Refining a minibinder against Csm2

The starting design is a helical minibinder of 63 residues, modelled against Csm2, a CRISPR system Cms protein from Eubacteriales. The structures are computed rather than measured, so read every effect on binding as a prediction.

Target sequence: MVLEKTNYVDKAEDVVSELVRDKEGKLLLTTTKIRSLLSMVSTIYNEVLHYPSDKLNEDIVERLKYLKMRFAYEAGREDNNKKEKKNGKKIENPIRNLIRVAEIFETIEWIGDDKQRCILFCKYMESIVAYHKFYGGKD

Starting design: SLVEELEKAVAKLLKENEKGTAEKMFKVYKKLIKEAEDEEEVEKLNKVMDKALDEYWEIIQNQ

A model of the two together, with the target as the first chain:
């Protein structure tokens, strides 16, 4: 996904509006399930915000690659902890749903080593968390 | 056991600390999680992996 200063907030709201909900209309995703991922995004943001170059060094790029792998791990872990849903319908787990709807893997790849793209990604993720809370998502 | 096998693998990979350590640990985990027999064993494997990934994050933060 390509993020811009003029669109990342609106895209974040659209993501939250599309996230999977239970039969009562409540968001399945909780921030507790992705707490470590959100902490990593915040850590990267704080370092990158004042980074003295338009291009990030190899260590920061490695942290972005780690973050991408960590999203994959958490999504797969949620599959293994599994499905108590029985109504004959398989519901996509909320972490995998977030990754797909928010295009997290594609967006991390789009960052490459670009400082401003990394900042936009971090702000986009913060906006997703903000809208998640606004629409009654649980911690 | 699968848990002991994962513990040994991640400890070795963390000690080596080469590029791609997280991906290598994840590959071992994926292989072992498929062999898990019940939810208790899955939970134990996840705890080992959580700790290993957190340790690696701390390592790369200090590089």
């Amino acid at each position: 996904m390509v993020l811009e200063k003029t669109n990342y907030v609106d895209k974040a709201e659209d993501v939250v509006s599309e996230l999977v909900r239970d039969k009562e209309g409540k968001l399945l995703l909780t921030t507790t399930k992705i707490r470590s991922l959100l902490s990593m995004v915040s850590t990267i943001y704080n370092e990158v915000l004042h980074y003295p170059s338009d291009k990030l060094n190899e260590d920061i790029v490695e942290r972005l690659k780690y973050l991408k792998m960590r999203f994959a791990y958490e999504a797969g872990r949620e599959d293994n902890n599994k499905k108590e849903k029985k109504n004959g319908k398989k519901i996509e787990n909320p972490i995998r749903n977030l990754i797909r709807v928010a295009e997290i893997f594609e967006t991390i790849e789009w960052i490459g080593d670009d400082k401003q793209r990394c900042i936009l990604f971090c702000k986009y993720m913060e906006s997703i968390v903000a809208y998640h809370k606004f629409y009654g998502g649980k911690d | 056991s699968l848990v002991e096998e994962l513990e040994k693998a991640v400890a070795k990979l963390l000690k080596e600390n080469e590029k791609g350590t997280a991906e290598k640990m994840f590959k071992v985990y994926k292989k072992l999680i498929k062999e898990a027999e019940d939810e208790e064993e899955v939970e134990k494997l996840n705890k080992v992996m959580d700790k290993a990934l957190d340790e690696y994050w701390e390592i790369i933060q200090n590089q």

The binder lays its second and third helices across a helical face of the target. Binder F26, Y29, M49 and L53 surround target Y73, while binder A22, L53, Y56, W57 and I60 gather around target Y66. Binder W57 also reaches target M40, T43 and I44. Salt bridges join binder D50 to target R77 and binder D54 to target R70. Each round makes one or more replacements in the template, the best design so far, and is judged against it.

Round 1. A22F leaves predicted binding about the same. On the second helix, the new ring keeps alanine's contact with target Y66 and extends to target M69. Binder F26, however, loses target M69 and A72, so one contact may simply be traded for another. The template stays.

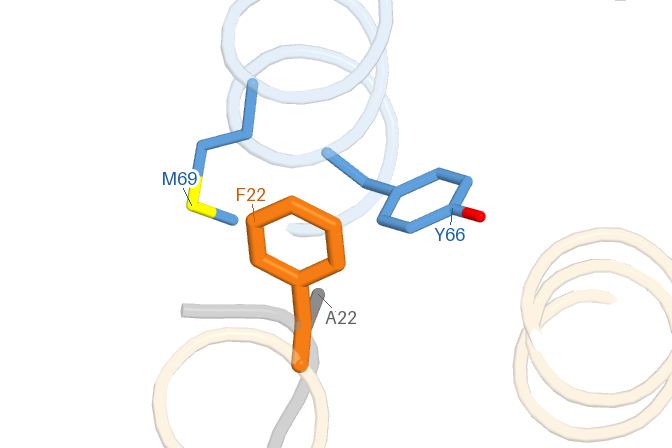
A22F beside target Y66 and M69, with the old side chain in gray, the new one in orange and target residues in blue. Only one of the repeated predictions is pictured each time, with dashes for its possible hydrogen bonds; the description keeps to bonds found in a majority of the models.

Round 2. With N46Y+L53Y+Q61D, all on the third helix, the modelled interaction gets weaker. Binder Y46 adds a hydrogen bond to target N80, and binder Y53 meets the same neighbours as leucine. Binder D61 keeps only a backbone hydrogen bond with target R63, losing glutamine's closer fit. That loss, or a hydroxyl crowded in at position 53, could be responsible, but the effects cannot be separated. None is kept.

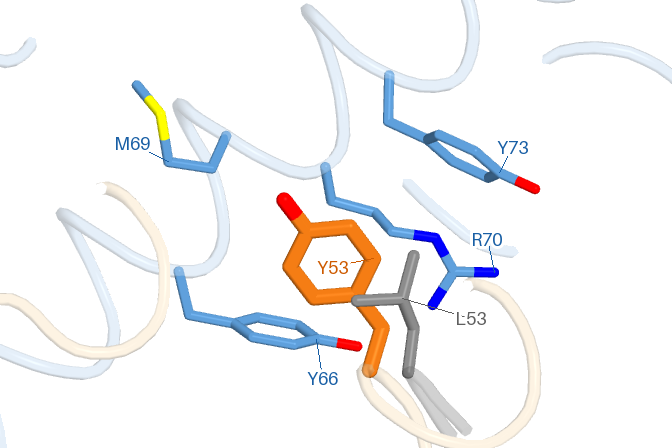
L53Y among target Y66, M69, R70 and Y73.

Round 3. D50W+I60D+Q63Y makes the design far less likely to bind, by the model, which finds no reliable placement for it. In the template, binder D50 bonds to target Y73 and R77, binder I60 rests against target R63 and Y66, and the binder's terminal Q63 only grazes the target. Removing a salt bridge and putting a charge in a nonpolar contact are both plausible costs. The variant is dropped.

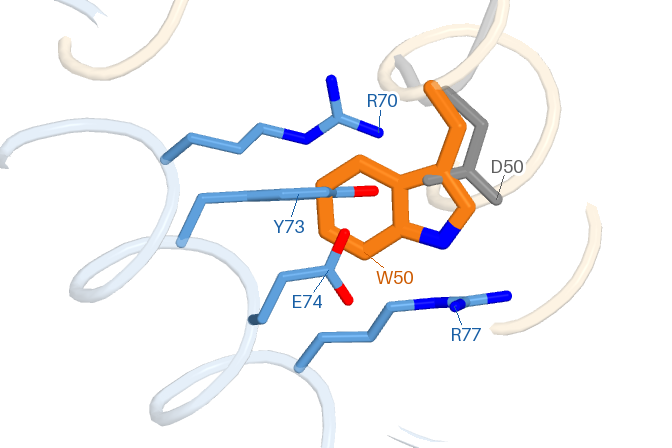
D50W laid onto the template's pose, near target R70, Y73, E74 and R77.

Round 4. For A22F+N46Y+I59K, the predicted effect is positive. Binder F22 again spans target Y66 and M69, and this time binder F26 keeps its contacts. Binder Y46 stays against target R77, trading asparagine's backbone hydrogen bond with target Y73 for a hydrogen bond to target N80. Binder position 59 has no lasting target contact before or after. The rings may cover more surface, but the credit belongs to the set, which becomes the template.

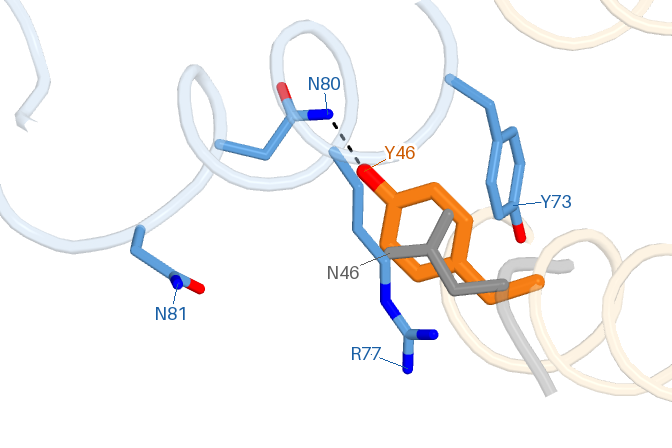
N46Y with target Y73, R77, N80 and N81.

Round 5. Q61W makes predicted binding much weaker. Near the end of the third helix, glutamine lies against target R63, and tryptophan adds target T43, I44 and E47. The extra contacts do not explain the decline, though a bulky ring may fit poorly beside these mostly polar residues. Glutamine stays.

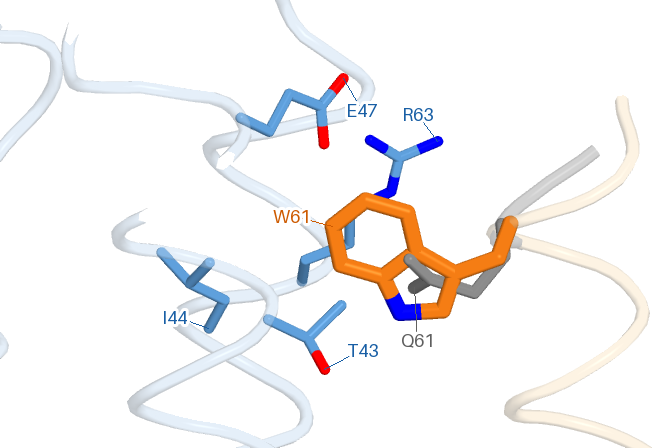
Q61W against target T43, I44, E47 and R63.

Round 6. Under Y46Q+L53F+Y56F, the modelled interface deteriorates sharply. Binder Q46 lacks the hydrogen bond to target N80, and binder F56 lacks the hydroxyl that bonded to target E62. Binder F53 keeps target R70 and Y73 but loses target Y66, as does binder W57. The grip around that tyrosine appears to loosen, with no single replacement clearly at fault. The template is unchanged.

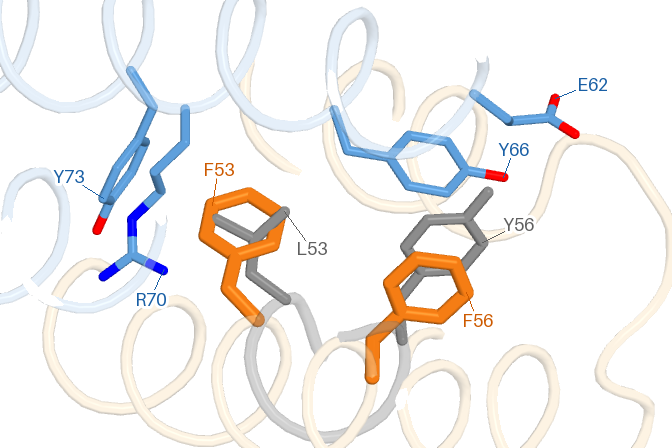
L53F and Y56F with target E62, Y66, R70 and Y73.

Round 7. F22A+K44E+Y46N has little predicted effect. Binder A22 gives up target M69, which binder L53 picks up, and binder N46 returns to its original contacts with target Y73 and R77. Binder position 44 makes no lasting contact either way. Both rings from round 4 are removed at no clear cost, which casts doubt on them as the source of that gain. The template keeps them.

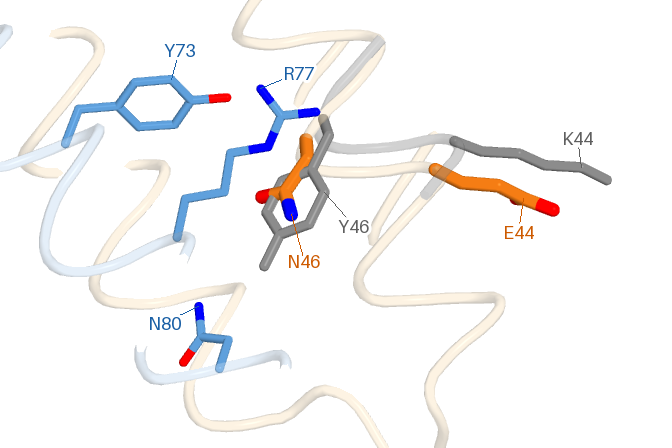
Y46N and K44E, shown with target Y73, R77 and N80.

Round 8. With L53F alone, the modelled interface improves. At the centre of the third helix, phenylalanine keeps leucine's contacts with target Y66, R70 and Y73 and adds target M69, although binder D54 loses its salt bridge to target R70. A larger nonpolar ring probably fills the space between the target's tyrosines better. This suggests that the decline in round 6 came from the other replacements or their combination with this one. F53 joins the template.

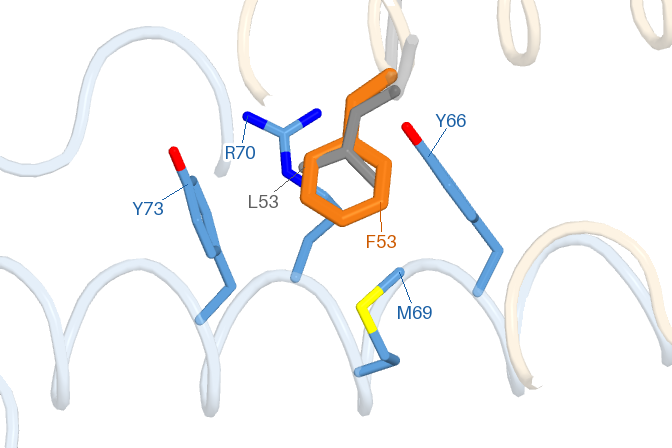
L53F among target Y66, M69, R70 and Y73.

Round 9. Y29F strengthens predicted binding. Either ring reaches from the second helix to target Y73, and the gains appear nearby. Binder Y46 now lies against target Y73 and bonds to the backbone of target R77, while binder D50 adds a backbone hydrogen bond with target Y73. Binder Y56 loses its bond to target E62. Shedding the hydroxyl may let the cluster around target Y73 settle more snugly. F29 is carried forward.

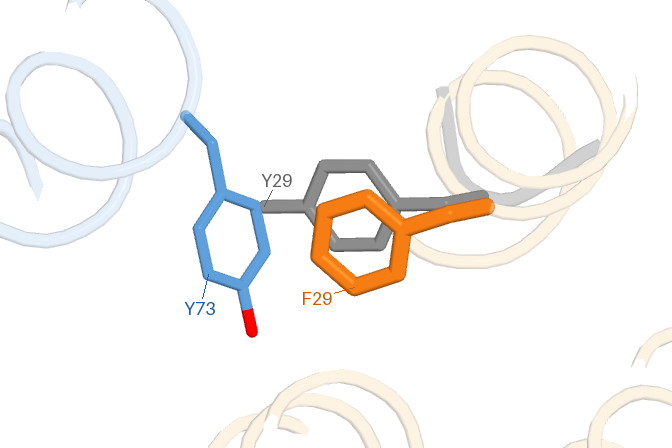
Y29F next to target Y73.

Round 10. The predicted effect of F26W+Y46I+Y56E is strongly negative, and the model cannot place the binder with confidence. In the template, binder F26 covers target M69 and Y73, binder Y46 covers target Y73 and R77, and binder Y56 covers target Y66. Enlarging the first ring and removing the others may disrupt both aromatic clusters at once. The template stands.

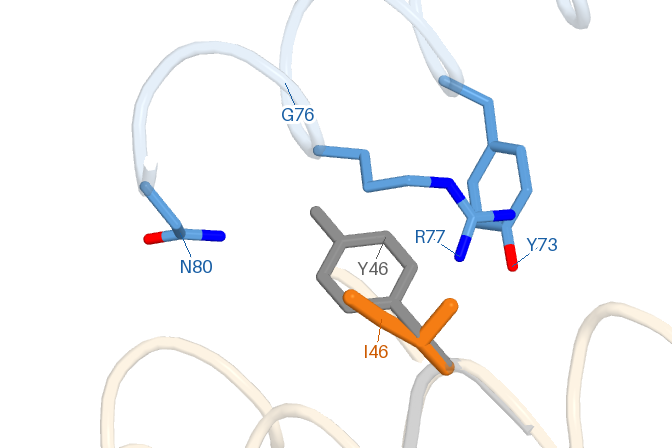
Y46I laid onto the template's pose, near target Y73, G76, R77 and N80.

Round 11. V42I leaves the design about as likely to bind, by the model. Early in the third helix, valine and isoleucine both just brush target N80, so the extra carbon has little to touch. Binder Y56 regains its bond to target E62 without evident benefit. Valine stays.

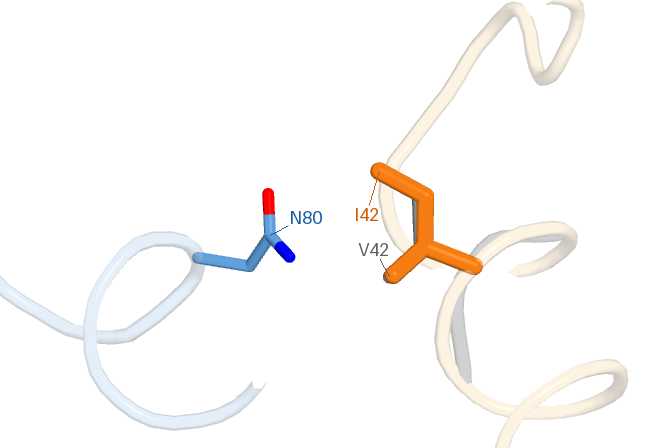
V42I near target N80.

Round 12. After Q63V, the modelled interaction is essentially unchanged. Glutamine at the binder's tip has no lasting contact, and valine only skims target D59, as might be expected of a flexible chain end. It is not adopted.

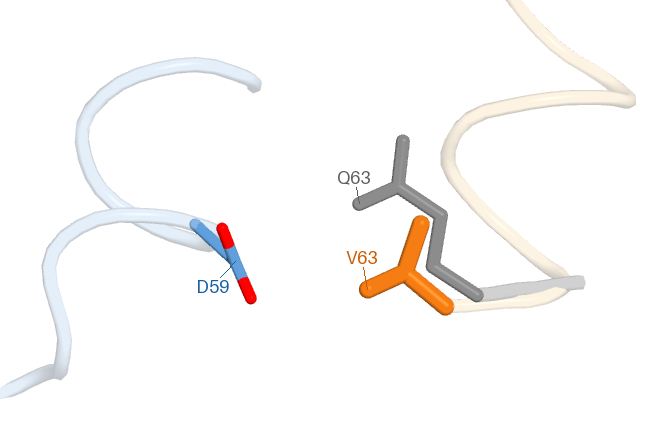
Q63V near target D59.

Round 13. Y46D makes predicted binding far weaker, with no dependable pose. Tyrosine lies along target Y73 and R77, and aspartate is too short to cover the same surface. Size may not be the whole reason, since the similarly small asparagine was tolerated in round 7. The negative charge is a likely further problem. Tyrosine stays.

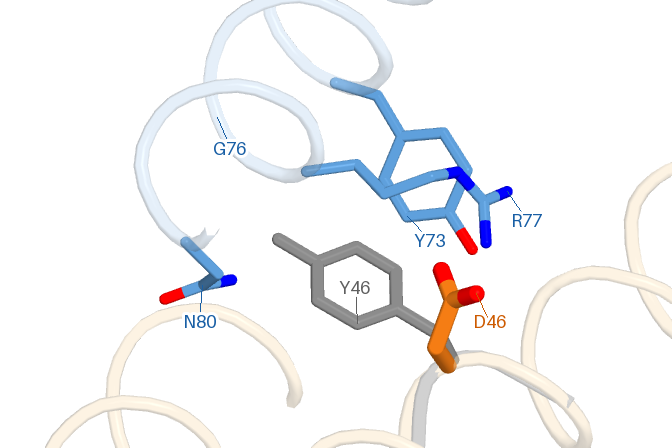
Y46D laid onto the template's pose, near target Y73, G76, R77 and N80.

Round 14. With Y46E, the modelled interaction gets much weaker. Glutamate touches target R77 and bonds to target N80, but forms no salt bridge. It loses the ring's contact with target Y73 and the bond to the backbone of target R77, and binder D50 loses its backbone bond with target Y73. Both acids thus seem ill suited here despite the nearby arginine, and Y46 remains.

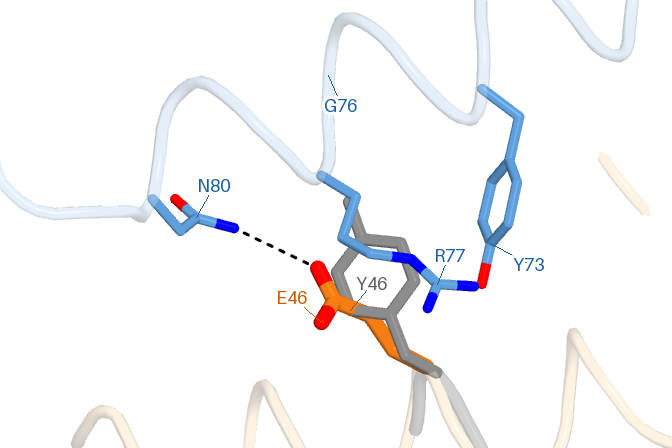
Y46E with target Y73, G76, R77 and N80.

Round 15. F29V causes the modelled interface to deteriorate badly. Valine still touches target Y73, but binder D50 loses its hydrogen bonds with that residue and binder Y46 loses its bond to the backbone of target R77. A new salt bridge from binder E43 to target R77 does not compensate. A full ring at position 29 seems to brace this cluster, and F29 stays.

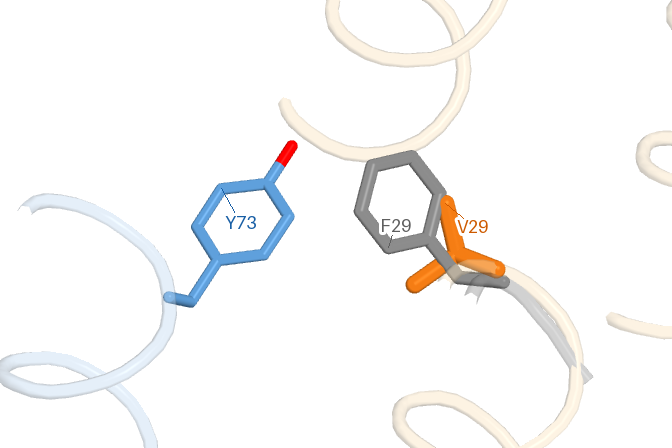
F29V next to target Y73.

Round 16. For E39M, the predicted effect is neutral. At the start of the third helix, a salt bridge to target K82, in a loop, gives way to contact with target N80. Exposed salt bridges often contribute little, which may explain the even trade. The template keeps glutamate.

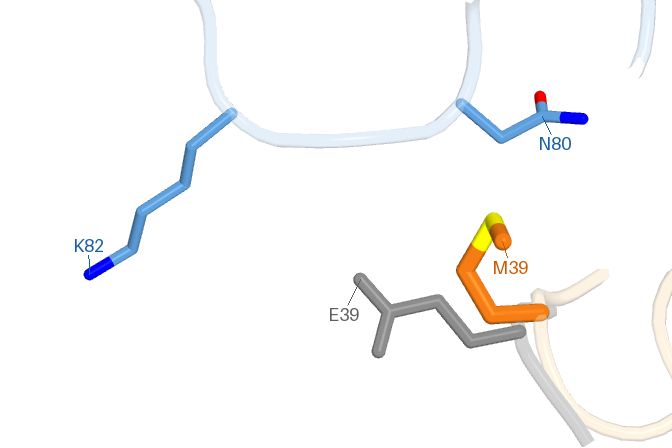
E39M with target N80 and K82.

Round 17. V42D barely shifts predicted binding. Aspartate, like valine and isoleucine, only grazes target N80, so this edge position appears to accept quite different chemistry. The template is unchanged.

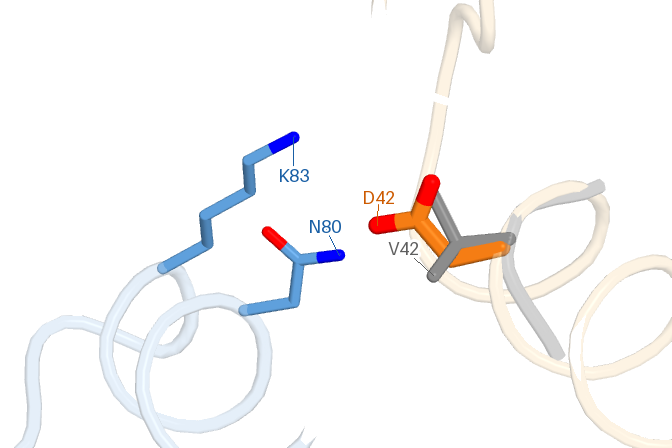
V42D near target N80 and K83.

Round 18. G20E+V42K+Y56F leaves the design much less likely to bind, by the model. Binder E20, in a loop, loses glycine's faint contact with target E62, while binder F22 slips off target E62 and K65. Binder K42 still brushes target N80, and binder F56 still meets target Y66. Losing glycine may strain the loop. Y56F also featured in the decline of round 6, but is never tested alone. None is kept.

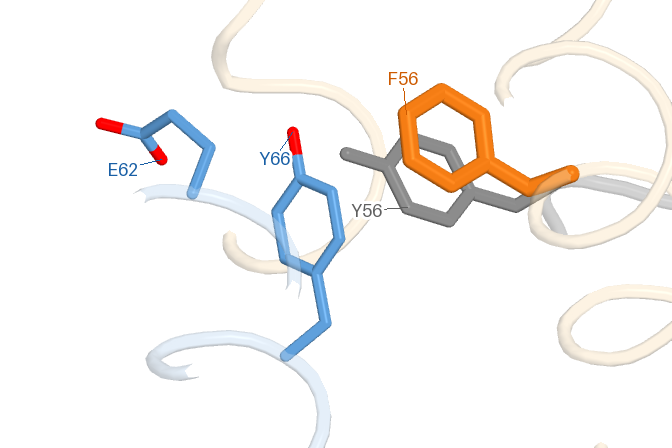
Y56F with target E62 and Y66.

The best design overall is the template from round 9, carrying A22F+Y29F+N46Y+L53F+I59K. Its predicted binding is far stronger than that of the starting design, and its interface is modelled with confidence.

Final design: SLVEELEKAVAKLLKENEKGTFEKMFKVFKKLIKEAEDEEEVEKLYKVMDKAFDEYWEKIQNQ

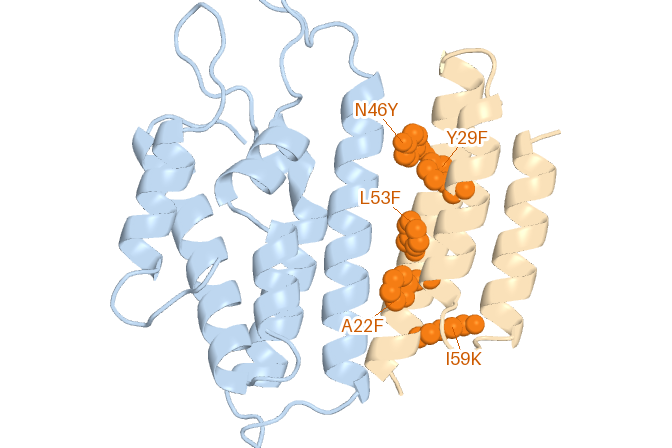
The final complex, with the target in pale blue, the binder in pale orange and the side chains that differ from the start as orange spheres.

The predictions favor a binder that encloses target Y66, M69 and Y73 in nonpolar, largely aromatic side chains. The clearest preferences are phenylalanine at binder position 53, between the target's tyrosines, and phenylalanine at binder position 29, against target Y73. Binder F22, F26, M49, Y56 and W57 complete that surface, though F22 shows no benefit alone and the others are not tested singly. Binder position 46 suits tyrosine, with asparagine tolerated in an earlier template. The favored design also keeps binder D50 paired with target Y73 and R77, and binder I60 and Q61 beside target R63.

The models argue against acids at binder position 46, a small side chain at 29 and tryptophan at 61. Changes at binder positions 20, 26, 50, 56 and 60 deserve caution, although they fare badly only as parts of combinations. Single replacements at the peripheral binder positions 39, 42 and 63 make little predicted difference.